# Mutating a minibinder against a CoA-binding domain-containing protein

The target is a CoA-binding domain-containing protein from Methanohalophilus.

Target sequence: MDNEREDFWEKQSFVVITDNTKPAMKYTIDELTKRGKEVYIFDLSTNPDKGDIKSLDDIPDNVENAVLGITTSDPADFVQSLKTRGCSNFWIHWRTETPGIEEMRDSDIQIIKGKCPMMYLGKDFSIHGLHRSIAKFTGKY

Starting binder: SLEAIRRGLEEIEDAIDRELENGLATVAPVEDPEERARLEREETRMVLELAEEDVDDGIEDLEKQGEAARDKVKGLKKIRKKIRDKLAAL

This is the structural model for those sequences.
């Protein structure tokens, strides 16, 4: 389980779907960029950056991994679209899972959920303790 | 019980403090004190913004539980206010 999550971040190219409602997505993009990764950002907010892609059709065919952190639409729709573009590994940012994601059954893709990307990209996995303490406090442990 | 809630809130505050301490320990040891302060400030901002996200998510979950979680919601909102105050002071 942790090997699969660690291996996810070893790829060289990523597509990132964000709507700027989860700060962790900004820091995920920053860290991937600092590591020299090719990052294709699709920003659903009202003011995307000039260099962000404007269509999923702009993603190169060789991008296998996608990071989704959105609350304003259903990420399951993006998983289906990105699968047709060649993505096979999907990280759904913790607490953005929807019934569409939870019900998804497709042997051709891998869906990683329940974890924040920064738990694996942050130095020393720095947010694990807080995540656990809050999950225990809320009864989602 | 109110005591269990207090202990859980203390655990959360301690976890935030540990994340700040750990984050600052990873800041590169640059010689320029102004640049060191800037790097420490940006690391602090990141830790606090991520903590605020987690606390906001916890508040949302507890509010779905209704009145049974009222005291827990109140406690997390106080922690969120502390985080927001620290962010504003950066």
């Amino acid at each position: 389980m942790d090997n699969e999550r660690e291996d996810f971040w070893e790829k060289q190219s990523f597509v990132v779907i964000t709507d700027n409602t989860k700060p962790a997505m900004k820091y995920t993009i920053d860290e991937l960029t600092k590591r020299g990764k090719e990052v294709y950002i699709f920003d659903l907010s009202t003011n995307p950056d000039k260099g962000d892609i404007k269509s999923l059709d702009d993603i190169p065919d060789n991008v296998e991994n996608a990071v989704l952190g959105i609350t304003t639409s259903d990420p399951a729709d993006f998983v289906q679209s990105l699968k047709t573009r060649g993505c096979s590994n999907f990280w759904i940012h913790w607490r953005t899972e929807t019934p569409g994601i939870e019900e998804m059954r497709d042997s051709d893709i891998q869906i990683i959920k329940g974890k924040c990307p920064m738990m694996y990209l942050g130095k020393d996995f720095s947010i694990h303790g807080l995540h656990r303490s809050i999950a225990k406090f809320t009864g989602k442990y | 019980s109110l005591e269990a809630i207090r202990r859980g809130l203390e655990e959360i505050e301690d976890a935030i403090d540990r994340e700040l301490e750990n984050g600052l320990a990873t800041v590169a040891p640059v010689e320029d004190p102004e640049e060191r302060a800037r790097l420490e400030r940006e690391e602090t901002r990141m830790v606090l913004e991520l903590a605020e996200e987690d606390v906001d998510d916890g508040i949302e979950d507890l509010e779905k539980q209704g009145e049974a979680a009222r005291d827990k919601v109140k406690g997390l909102k106080k922690i969120r206010k502390k985080i927001r105050d620290k962010l504003a002071a950066l």

All structures and binding effects here come from computation, not measurement.

## 1. E49L and E53Q

On binder helix 2, Glu49 forms a salt bridge with target Lys26 and hydrogen-bonds to Tyr27. Binder Glu53 lies against target Lys22 and Pro23 and hydrogen-bonds to His93 and the Ala24 backbone. Do E49L and E53Q leave binding better or worse?

Result: Far worse, by prediction. No reliable pose emerges, possibly because two negative charges vanish beside target lysines. The parent sequence, meaning the best design so far, changes only when a candidate improves on it.

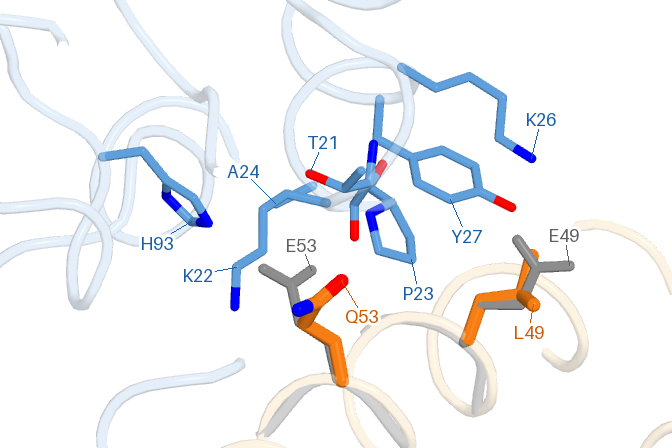
E49L and E53Q overlaid on the parent pose near target Lys26, Tyr27 and His93, with old side chains gray, new ones orange and target residues blue. Each close-up shows one of several predicted models, with close polar atoms joined by dashes; the description keeps to bonds found in a majority of the models.

## 2. I16L and M46S

Binder Ile16, on helix 1, touches target Leu130, while binder Met46, on helix 2, rests on target Tyr27. Would I16L with M46S hurt binding?

Result: Yes, the pair is predicted to hurt. Both contacts persist. Serine may cover the ring less well, but this candidate cannot separate the mutations.

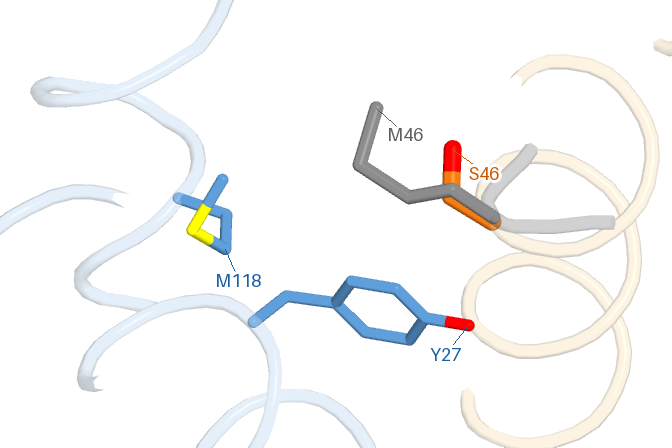
M46S beside target Tyr27 and Met118.

## 3. E11A

Glu11, on binder helix 1, forms a salt bridge with target Lys136. Is E11A favourable?

Result: Neutral in the model, so the parent sequence stays. Alanine loses the bridge and only grazes target Ser133, suggesting that this charge pair adds little.

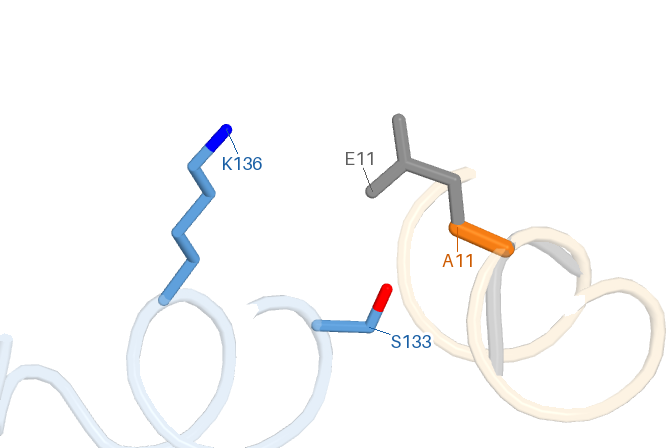
E11A near target Ser133 and Lys136.

## 4. E49I and D61K

Binder Glu49 engages target Lys26 and Tyr27. Farther along helix 2, Asp61 forms salt bridges with target Arg95 and Lys140. Is binding up, down or flat after E49I and D61K?

Result: Predicted binding is sharply down, with no dependable pose. Losing both acids and placing lysine near positive target residues probably spoils the charge match.

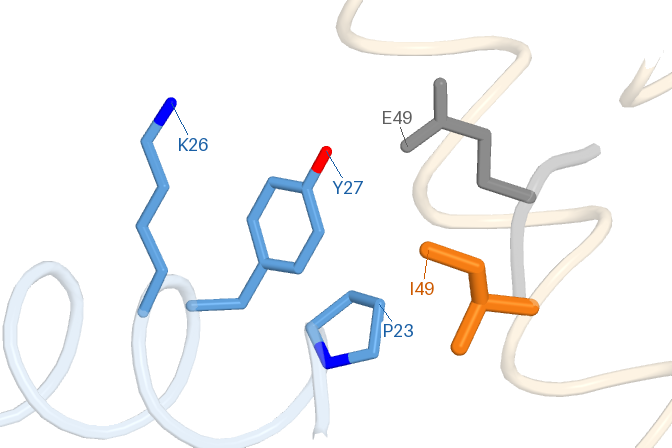
E49I with target Pro23, Lys26 and Tyr27.

## 5. M46A

Binder Met46 leans on target Tyr27. Does M46A alone leave binding better or worse than in the parent sequence?

Result: Worse, as computed. Alanine still meets the ring but presumably buries less of it than the longer methionine.

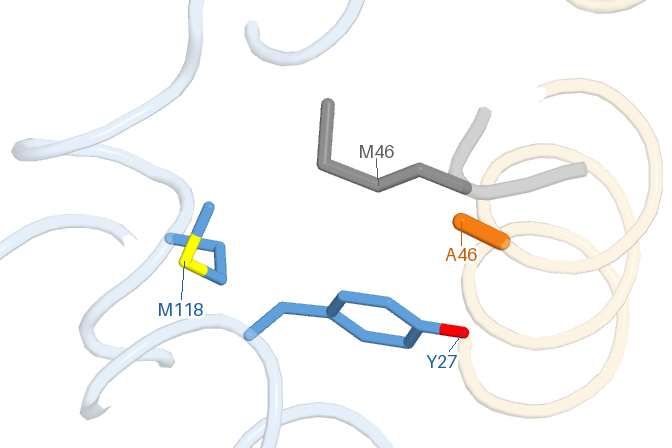
M46A beside target Tyr27 and Met118.

## 6. L50A

Leu50, on binder helix 2, nestles among target Ala24, Tyr27, Met118 and Ile127. Would L50A weaken the binder's hold?

Result: Yes, a large loss is predicted. The candidate cannot be placed with confidence; alanine likely leaves this hydrophobic patch unfilled.

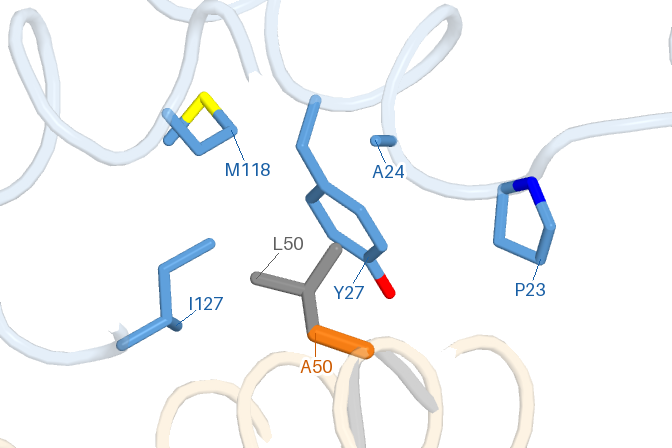
L50A overlaid on the parent pose among target Ala24, Tyr27, Met118 and Ile127.

## 7. M46Y and L62H

Binder Met46 contacts target Tyr27, and binder Leu62, also on helix 2, contacts target Phe137 and Thr138. Is M46Y with L62H a favourable change?

Result: No, it is predicted to be unfavourable. Both positions keep their partners, and tyrosine adds target Met118. However, binder Leu50 leaves target Tyr27, and binder Gln65 loses its hydrogen bond to the target Thr138 backbone. Either new ring might displace its neighbours.

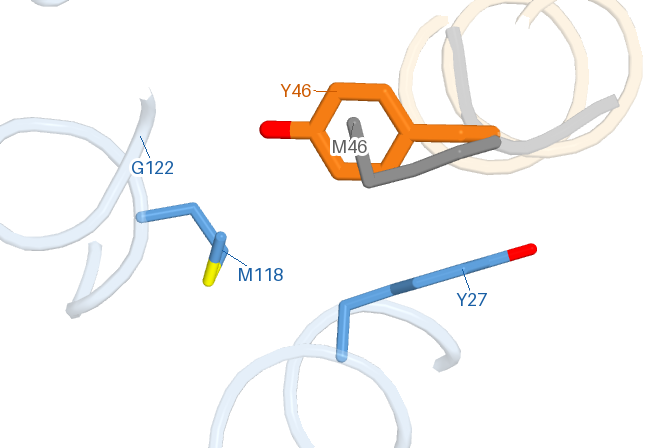
M46Y near target Tyr27, Met118 and Gly122.

## 8. L50Q

Binder Leu50 occupies the patch around target Tyr27 and Ile127. Up, down or flat: where does L50Q take binding?

Result: Far down in the prediction. Glutamine merely brushes target Ile127, and binder Glu49, Glu53 and Asp57 each lose a polar link. Together with L50A, this suggests that the position needs both bulk and hydrophobicity to seat the helix.

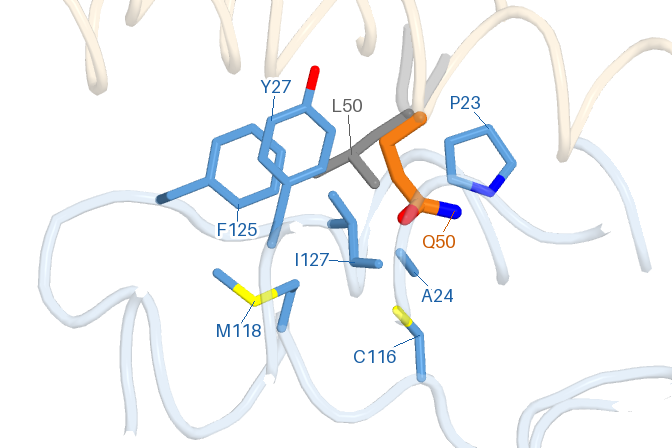
L50Q among target Ala24, Tyr27, Met118 and Ile127.

## 9. E19N and A51S

Glu19, on binder helix 1, sits against target Ser126 and Ile127. Ala51, on binder helix 2, scarcely reaches target Leu130. Is binding better or worse with E19N and A51S?

Result: Better, by prediction, and both mutations enter the parent sequence. Asparagine lightly touches target Phe125, Ser126, Ile127 and Leu130, while serine skims Leu130. These faint contacts neither explain the gain nor show which mutation provides it.

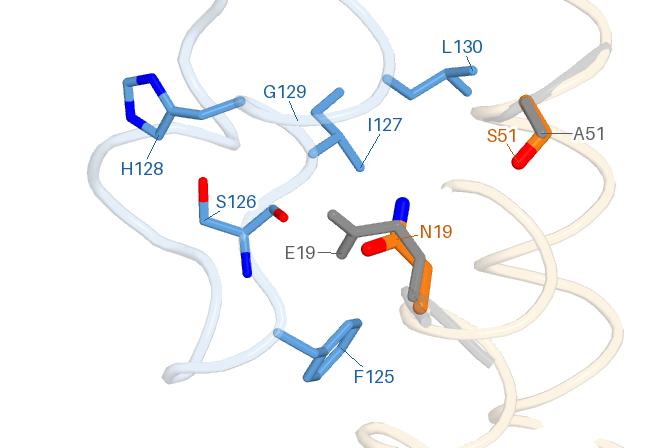
E19N and A51S near target Phe125, Ser126, Ile127 and Leu130.

## 10. M46K

Binder Met46 now touches target Phe125 as well as Tyr27. Would M46K hurt binding?

Result: No, it is expected to help, and it is carried forward. Lysine stays against target Tyr27, and binder Asn19 gains a hydrogen bond to target Ser126, although binder Lys46 and Val47 lose contact with target Phe125. Lysine's long stem may replace methionine's packing while its charged tip tolerates water.

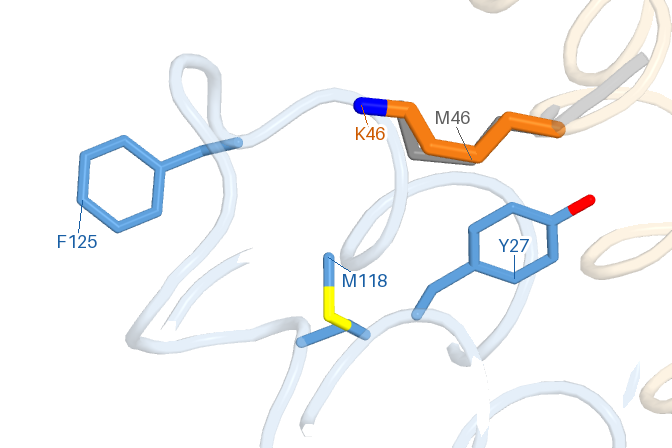
M46K with target Tyr27, Met118 and Phe125.

## 11. L76G

Leu76, on binder helix 3, touches target Phe137. Is L76G favourable for binding?

Result: Neither favourable nor harmful in the model, so leucine stays. Glycine makes no consistent contact, but other binder residues around that ring may suffice.

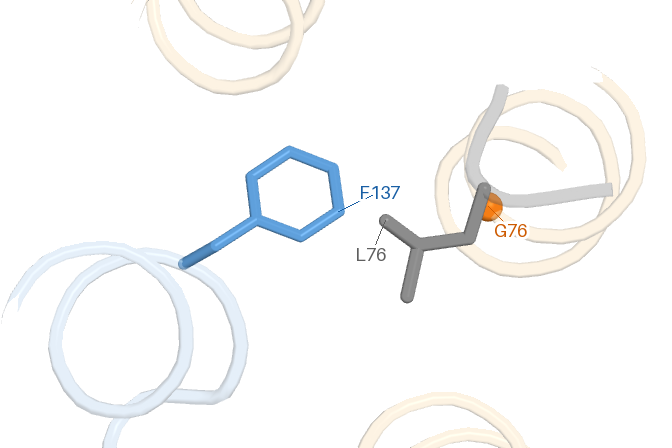
L76G near target Phe137.

## 12. N22Q

Asn22, on binder helix 1, only just reaches target Asp124 and Ser126. Is binding up, down or flat after N22Q?

Result: Predicted binding is up, and N22Q joins the parent sequence. Binder Gln22 and Asn19 both settle against target Phe125, the latter giving up target Ser126. Binder Thr26 meets target Asp124. Glutamine's extra reach may improve packing on this loop enough to offset binder Glu43 approaching the like-charged target Asp124.

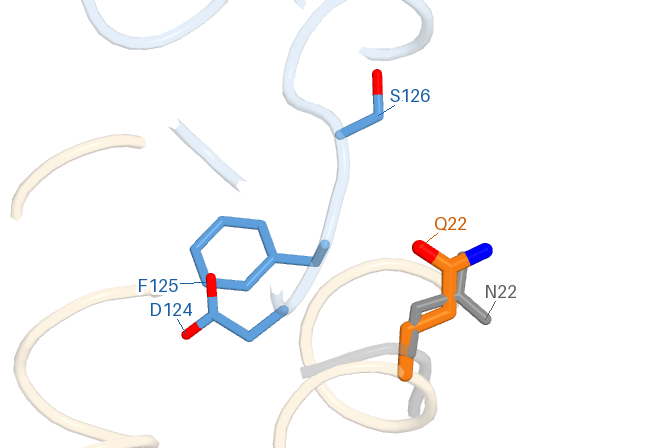
N22Q beside target Asp124, Phe125 and Ser126.

## 13. D54E and D57A

On helix 2, binder Asp54 touches target Leu130, while binder Asp57 forms a salt bridge with target Lys22 and lies against Arg95. Do D54E and D57A leave binding better or worse?

Result: Worse, as modelled. Glutamate adds target Trp94, Ile127 and a hydrogen bond to His131; alanine touches target Trp94 and Arg95. The bridge to target Lys22 disappears, as does one the parent sequence now makes between binder Lys46 and target Asp124. These losses may outweigh the additions.

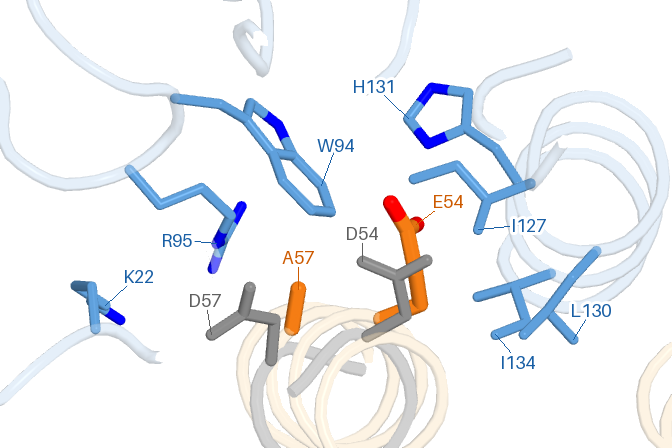
D54E and D57A with target Lys22, Trp94, Arg95, Leu130 and His131.

## 14. D54E

Binder Asp54 rests on target Leu130. Would D54E hurt on its own?

Result: Yes, it is predicted to hurt badly. Glutamate keeps that contact and hydrogen-bonds to target His131, while binder Glu43 loses its packing against target Asp124. The contacts do not explain so large a drop.

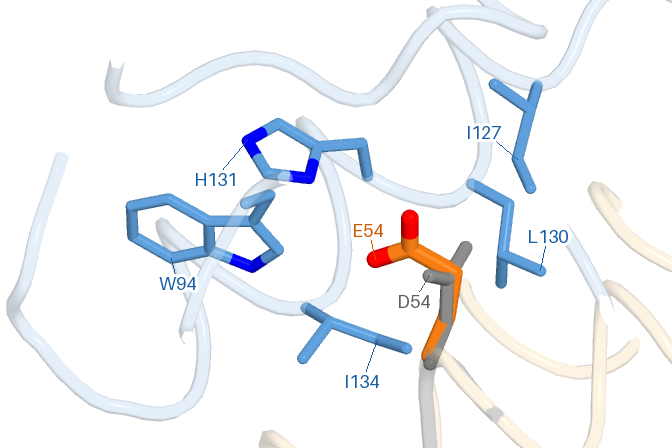
D54E near target Trp94, Leu130 and His131.

## 15. E11H and D57T

Binder Glu11 and Asp57 pair with target Lys136 and Lys22, respectively. Is E11H with D57T favourable?

Result: No, the prediction is strongly unfavourable. Histidine grazes target Ser133, threonine meets target Trp94 and Arg95, and both bridges are gone. Since E11A is neutral, D57T is the likelier cause, though it is not isolated.

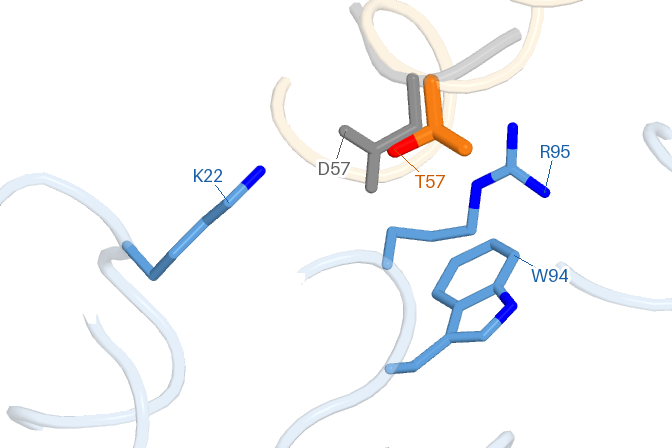
D57T beside target Lys22, Trp94 and Arg95.

## 16. K46N

Binder Lys46 lies along target Tyr27 and Phe125 and pairs with Asp124. Up, down or flat: how does binding respond to K46N?

Result: Computed binding is steeply down. Asparagine touches target Pro23 instead, and binder Asn19, Gln22 and Thr26 lose their packing on target Phe125 or Asp124. As with serine and alanine, the side chain seems too short.

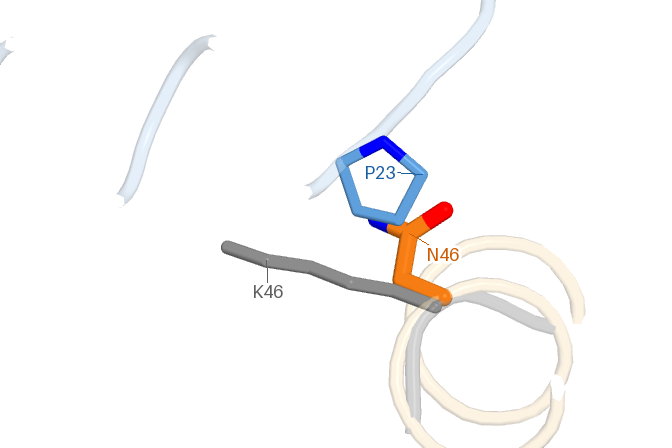
K46N near target Pro23, with the parent binder overlaid on the new pose.

## 17. D57A

Binder Asp57 bridges to target Lys22 and touches Arg95. Does D57A alone leave binding better or worse?

Result: Far worse, by prediction. Alanine contacts target Trp94 and Arg95, but the bridges to target Lys22 and Asp124 are lost, suggesting that the acid matters. D54E and D57A each fare worse alone than together, so their effects do not simply add.

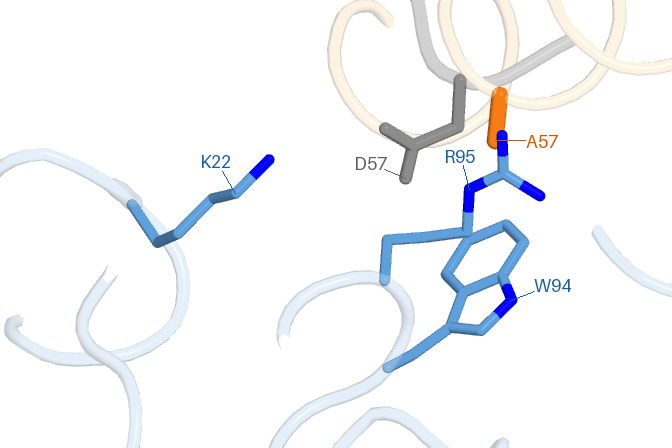
D57A beside target Lys22, Trp94 and Arg95.

## What the target wants from a binder

The best design carries E19N, N22Q, M46K and A51S and is predicted to bind far better than the starting binder.

Final sequence: SLEAIRRGLEEIEDAIDRNLEQGLATVAPVEDPEERARLEREETRKVLELSEEDVDDGIEDLEKQGEAARDKVKGLKKIRKKIRDKLAAL

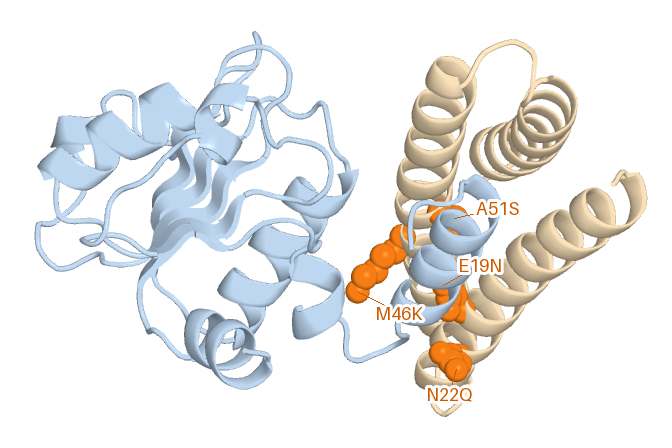
The final complex, with the target pale blue, the binder pale orange and the mutated side chains as orange spheres.

On binder helix 2, the predictions favour hydrophobic Leu50 and a long, flexible residue at 46, best of those tried being lysine, against target Tyr27 and Phe125. They favour short Asp54 and acidic Asp57. Binder Glu49, Glu53 and Asp61 also appear suited to the target's basic residues, though they are tested only in paired mutations.

On binder helix 1, they favour Gln22 against target Phe125, and Asn19 in combination with Ser51 on helix 2. Hydrophobic binder residues Ile5, Leu9, Ile12 and Leu62 cover target Phe137, but none is tested alone. Binder Glu11 and Leu76 tolerate trimming.

The predictions argue against small or polar residues at binder position 50, shortening 46, lengthening 54 and removing the acid at 57, even when a mutation creates new contacts.